# Reshaping a Minibinder for MLP-like Protein 423

A β-sheet that mixes greasy and charged side chains is an awkward surface to bind. A partner must cover the hydrophobic ones while meeting acids and bases that lie close together, where a charge that suits one neighbor can repel the next. That is the problem posed by this site on MLP-like protein 423 from Proteaceae. Every structure and outcome described here is computed, not measured.

The target sequence, which may be one domain of the protein: MAVTTGKLEIETEIQSPADKFFATYKNHANLFTKVSPDVFKNTEIIRGCGKSVNSVLHIKYAWGGHDALIAMEKIESIDDENKTLIKSFFEGDIGKMYKTYRLTMQAMSKGGKNSVKWSIEYEKVHEEVPAPTTYLDFIVKLAKDFDAHILKA

The starting binder, an 80-residue design with three helices: MSEEEFKRMLEAKLEQLERELREVEERLARAPPGSPAAQRLQEVIKKYKDRIGELKEDMEEYERTGDPELKRKLILLYGQ

In the starting model, binder helix 3 lies across the target's I46 and F90, while helix 2 forms salt bridges with the target's R47, K74 and E91. Each variant is built on, and compared with, the baseline: the best design so far.

## R27K

Binder R27, on helix 1, sits near the target's K99, which shares its positive charge. With lysine in its place, the variant ranks about the same, and the baseline stays.

K27 is still close to K99 but adds a salt bridge to the target's E123. Elsewhere, binder R40 gains a hydrogen bond to the target's T5, while binder L76 slips off the target's E44 and I46. The gains and losses may cancel.

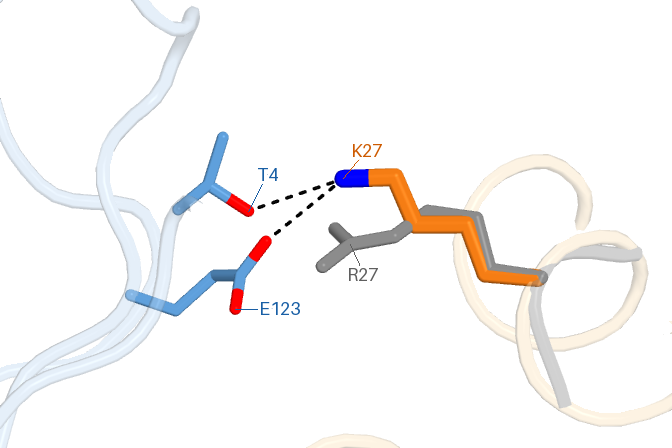
R27K with the target's T4 and E123; in close-ups, the old side chain is gray, the new one orange and target residues blue. Dashes in these pictures mark polar contacts in a single prediction; the text follows the consensus of the predictions, so the two can differ.

## R27Y, D58E and R72F

Besides changing R27, this variant lengthens binder D58 on helix 2, which pairs with the target's R47, and puts a ring in place of binder R72 on helix 3, which pairs with the target's E44. It ranks lower.

The prediction no longer places the binder reliably, so there are no new contacts to read. Phenylalanine cannot form the salt bridge to E44, but any of the mutations could contribute.

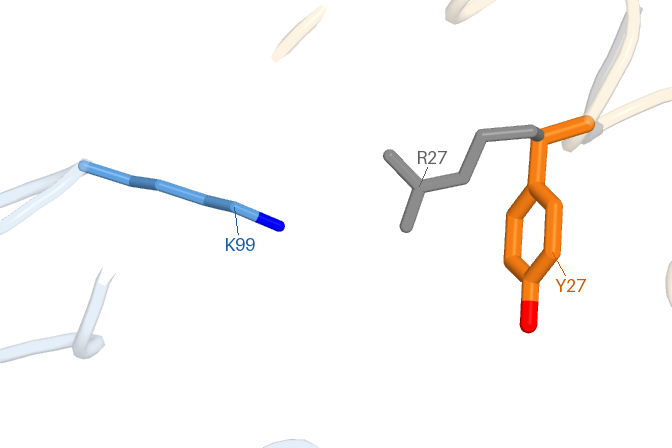
R27Y with the target's K99.

## E18R, R64A and K73Y

Binder E18 on helix 1 and R64 on helix 2 make no lasting contact with the target, whereas K73 on helix 3 rests against the target's I46. Together, the mutations rank below the baseline.

No dependable complex emerges. A rigid tyrosine may fit over I46 less well than lysine's flexible chain, though the other changes could disturb the binder itself.

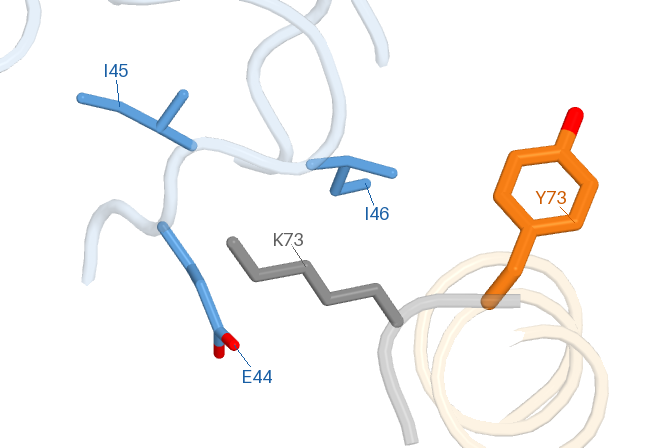
K73Y with the target's E44, I45 and I46.

## R27E, R40Q and R51K

Here R27 reverses its charge. On binder helix 2, R40 touches the target's T5, and R51 lies against the target's loop residue E91 in a salt bridge. The result is a lower rank and an uncertain binding mode.

An acid near the target's K99 looks sensible on paper, but its effect cannot be separated from the loss of the arginines on helix 2.

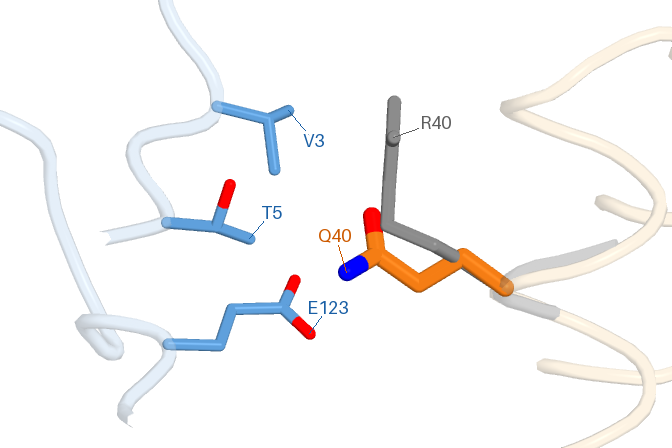
R40Q with the target's V3, T5 and E123.

## R27W, R51N and R72I

These mutations replace binder arginines that sit by the target's K99, E91 and E44, respectively. The variant ranks lower, without a trustworthy placement.

Neither asparagine nor isoleucine can supply a positive partner for the target's acids. Losing those salt bridges is a plausible cause, although the bulky tryptophan may also matter.

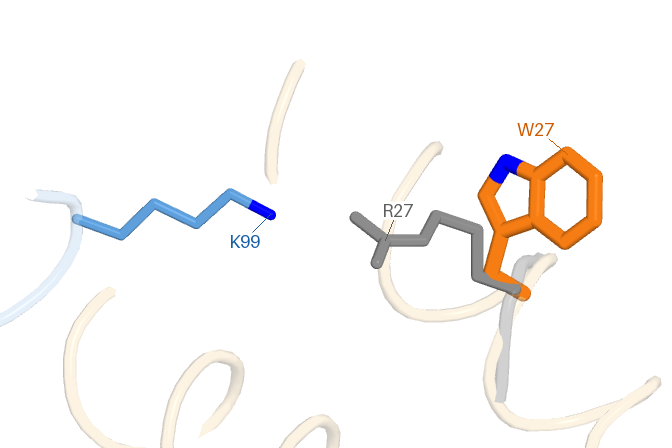
R27W with the target's K99.

## K47Y, K73W and L76Y

Binder K47, on helix 2, has no persistent target contact. On helix 3, K73 touches the target's I46, and L76 nestles among the target's E44, I46 and H58. With aromatic rings at all these positions, the design falls in rank.

Its position on the target is unresolved. The rings on helix 3 may be too large for a helix already lying close to the sheet.

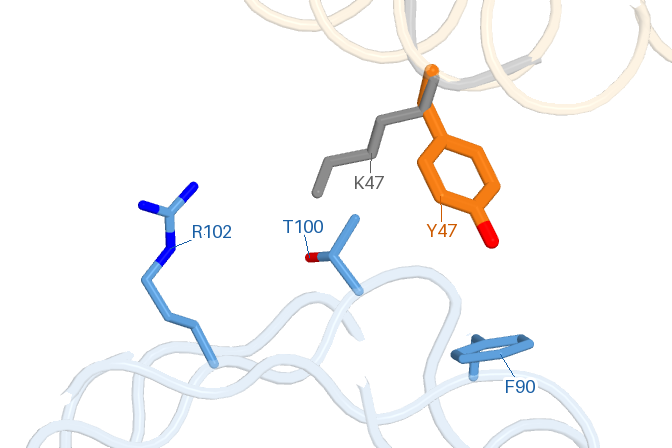
K47Y with the target's F90, T100 and R102.

## E54Y

Binder E54, on helix 2, forms salt bridges with the target's R47 and K74. Tyrosine here ranks lower, and the complex becomes uncertain.

This mutation is made alone, so the loss belongs to it. It both removes a charge and adds a large ring, and this variant cannot tell which matters more.

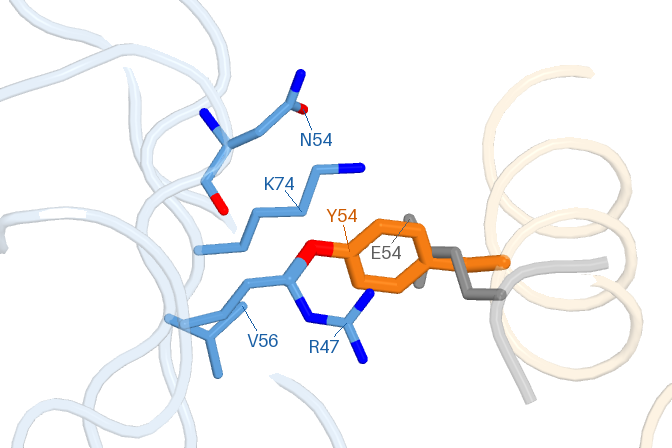
E54Y with the target's R47, N54, V56 and K74.

## R27Y, K47R and D58Y

Binder R27 neighbors the target's K99, binder K47 has no regular partner, and binder D58 pairs with the target's R47. The combination ranks below the baseline.

No convincing arrangement is found. Tyrosine at 58 gives up a salt bridge, which may be costly, but the blame could be shared.

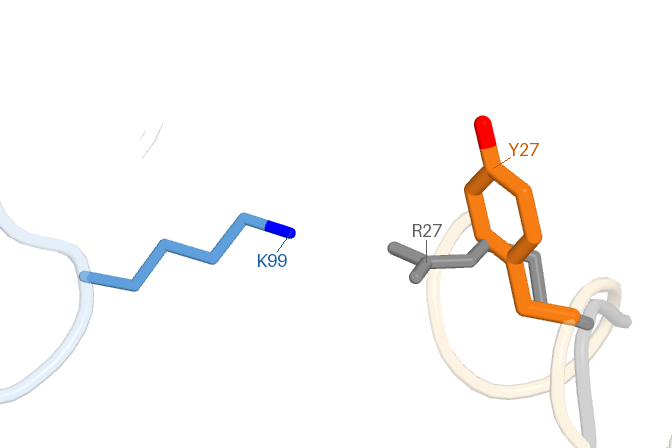
R27Y with the target's K99.

## R72K

This mutation keeps the positive charge that binder R72 presents to the target's E44. The variant ranks lower and cannot be placed with confidence.

Charge alone seems insufficient. Arginine reaches farther than lysine, and its flat guanidinium group can hydrogen-bond to both oxygens of a carboxylate, a geometry that E44 may require.

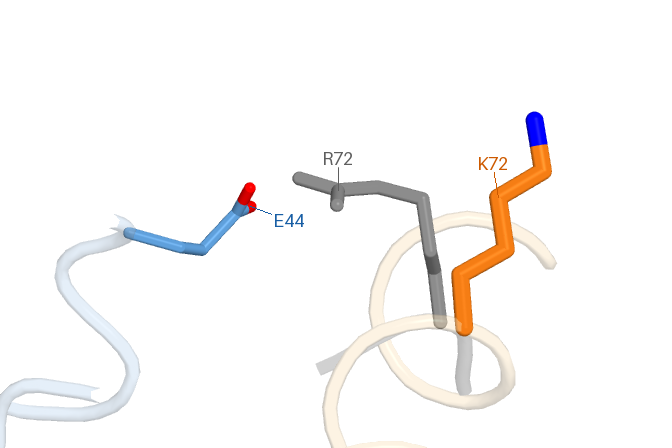
R72K with the target's E44.

## D58Y

The binder aspartate that pairs with the target's R47 now becomes tyrosine on its own. A lower rank follows, with no well-defined complex.

This change is therefore enough to hurt without R27Y or K47R. The site probably favors a compact acid. The earlier variant containing D58E also ranks lower, though its other mutations leave the role of length open.

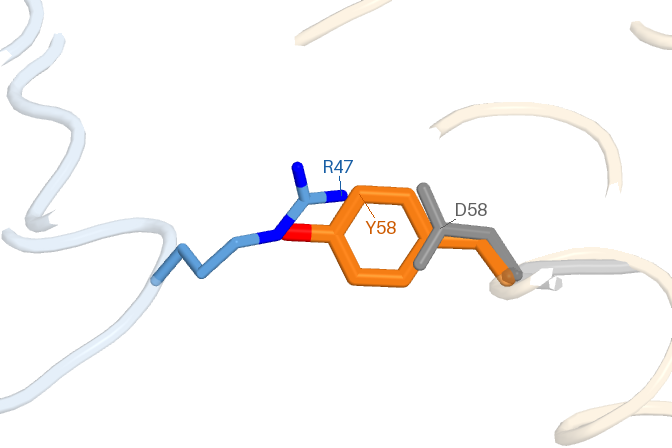
D58Y with the target's R47.

## K47E

Binder K47, which has no stable hold on the target, switches from positive to negative. The variant ranks far higher and becomes the baseline.

E47 forms a salt bridge with the target's R102 and lies against the target's E76, despite their shared charge. Other contacts shift too: binder E43 pairs with R102, V44 meets the target's T100, and R27 trades its proximity to the target's K99 for a salt bridge with E123. Binder R51 loses its bridge to the target's E91, and L76 leaves the target's E44.

The lysine may have been repelled by R102, so that replacing it lets helix 2 settle onto the sheet. A position with no contacts can still shape an interface.

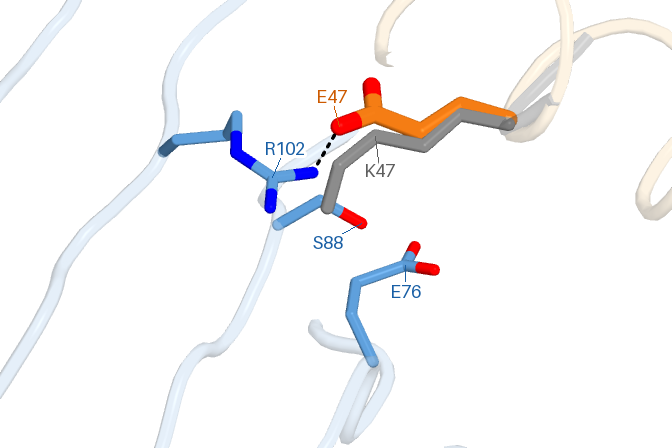
K47E with the target's E76, S88 and R102.

## E47Q, E54Q and K73I

Binder E47 pairs with the target's R102, E54 with the target's R47 and K74, and K73 touches the target's I46. Neutralizing these side chains leaves the rank essentially unchanged, and the baseline is kept.

Q47 only grazes the target's E76, S88 and F89. Q54 still leans on R47 without the salt bridges, I73 stays on I46, and binder R51 regains its bridge to the target's E91.

Compensation is possible, but this suggests that K47E helps partly by removing a positive charge, and that E54Y suffers more from bulk than from neutrality.

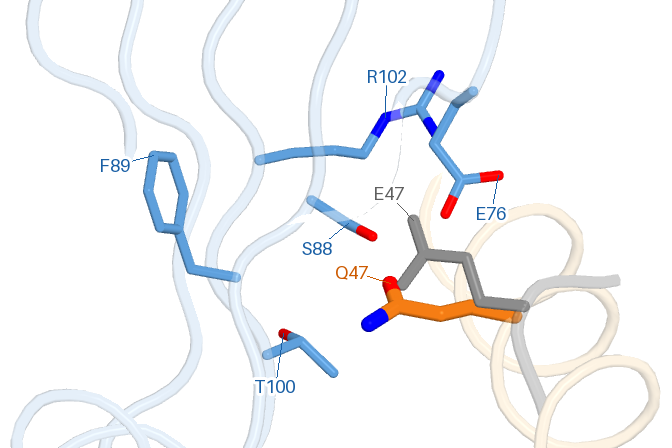
E47Q with the target's E76, S88, F89, T100 and R102.

## R40S, V44Y and Y78K

In the baseline, binder R40 hydrogen-bonds to the backbone of the target's Y122, V44 rests on the target's T100, and Y78 on helix 3 lies against the target's E91. This variant ranks far lower, and its binding mode is unclear.

Serine is probably too short to reach Y122, tyrosine may crowd T100, and lysine lacks the broad face of a ring. Their separate costs are unknown.

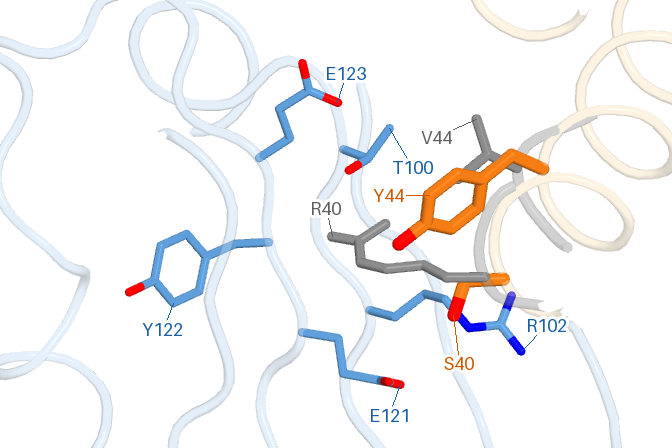
V44Y and R40S with the target's T100, R102, E121, Y122 and E123.

## V44M, D50G and L77I

Binder V44 touches the target's T100. D50, also on helix 2, pairs with the target's K74 but sits near the acidic E76. L77, on helix 3, covers the target's I46, M72 and F90. The variant ranks higher, and all its mutations carry forward.

M44 stays on T100, G50 just brushes K74, and I77 keeps I46 and M72 but not F90. Binder E47 no longer presses against E76. Less crowding of negative charge around E76 might help, as might methionine's flexibility, but the contacts do not clearly explain the gain.

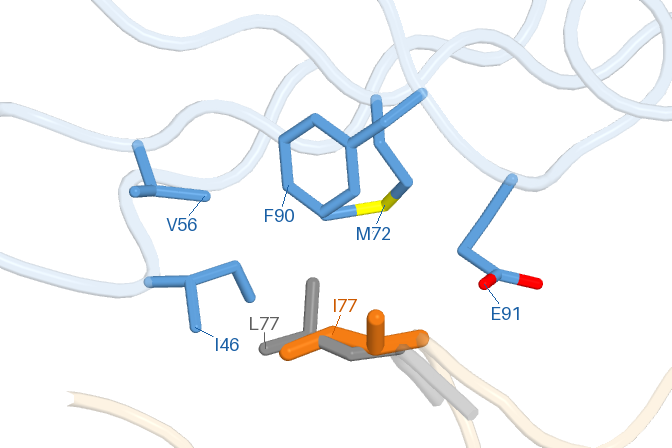
L77I with the target's I46, V56, M72, F90 and E91.

## E23D, E43V and K71R

Binder E23, on helix 1, skims the target's K99. E43, on helix 2, now sits near the like-charged target E121, and K71, on helix 3, has no consistent contact. These mutations together lift the rank, giving a new baseline.

V43 lies against the target's R102, while D23 and R71 remain unengaged. Swapping a repelled acid for a small hydrophobic group is the most visible explanation, although E43V is not tested alone.

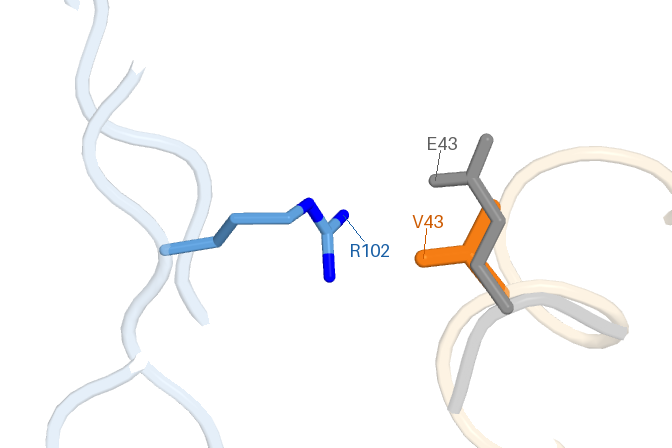
E43V with the target's R102.

## Y48E, R51I and Y78F

On binder helix 2, Y48 rests against the target's T100 and R51 against F90. Binder Y78 contacts the target's E91. The variant ranks far below the baseline, which stands.

No credible placement remains. Glutamate and isoleucine may cover the sheet less well than a ring and a long arginine, and phenylalanine removes a hydroxyl that could suit E91. None can be singled out.

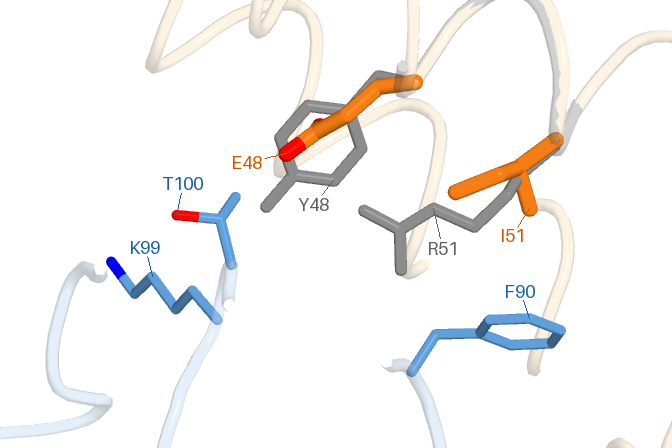
R51I and Y48E with the target's F90, K99 and T100.

## The resulting design

The best design carries E23D, E43V, V44M, K47E, D50G, K71R and L77I. It ranks far higher than the start, and its interface is predicted with confidence.

Its sequence: MSEEEFKRMLEAKLEQLERELRDVEERLARAPPGSPAAQRLQVMIKEYKGRIGELKEDMEEYERTGDPELRRKLILIYGQ

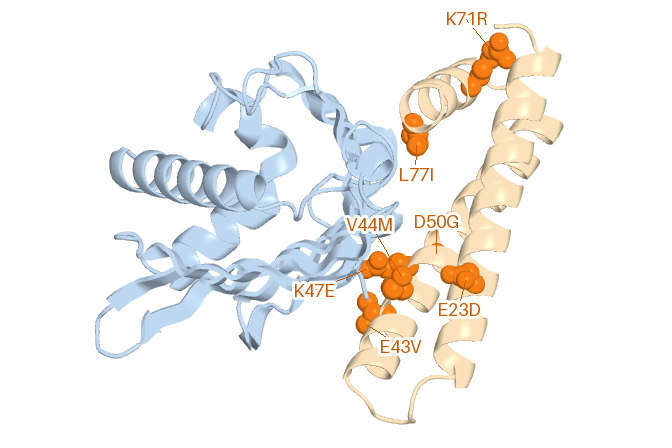
The whole final complex, with the target pale blue, the binder pale orange and side chains that differ from the start as orange spheres.

## What this target wants from a binder

The predictions favor well-placed charges around moderately sized hydrophobic contacts. The clearest preference is at binder position 47, facing the target's R102: glutamate is favored over lysine, and glutamine appears tolerated. Binder D58 and R72 are best kept for the target's R47 and E44, with even lysine a poor substitute at 72. Position 54, by the target's R47 and K74, suits glutamate or possibly glutamine. On helix 1, K13 and R27 offer positive partners to the target's E91 and E123.

For surface coverage, the modelled interface uses binder V43 on the target's R102, M44 and Y48 on T100, R51 on F90, and Y78 on E91. Binder K73, L76 and I77 provide aliphatic chains over the target's I46, H58 and M72.

The predictions argue against tyrosine at binder positions 54 and 58. Less certainly, since those changes come in groups, they discourage large rings at 44, 73 and 76, and replacing Y48, R51 or Y78.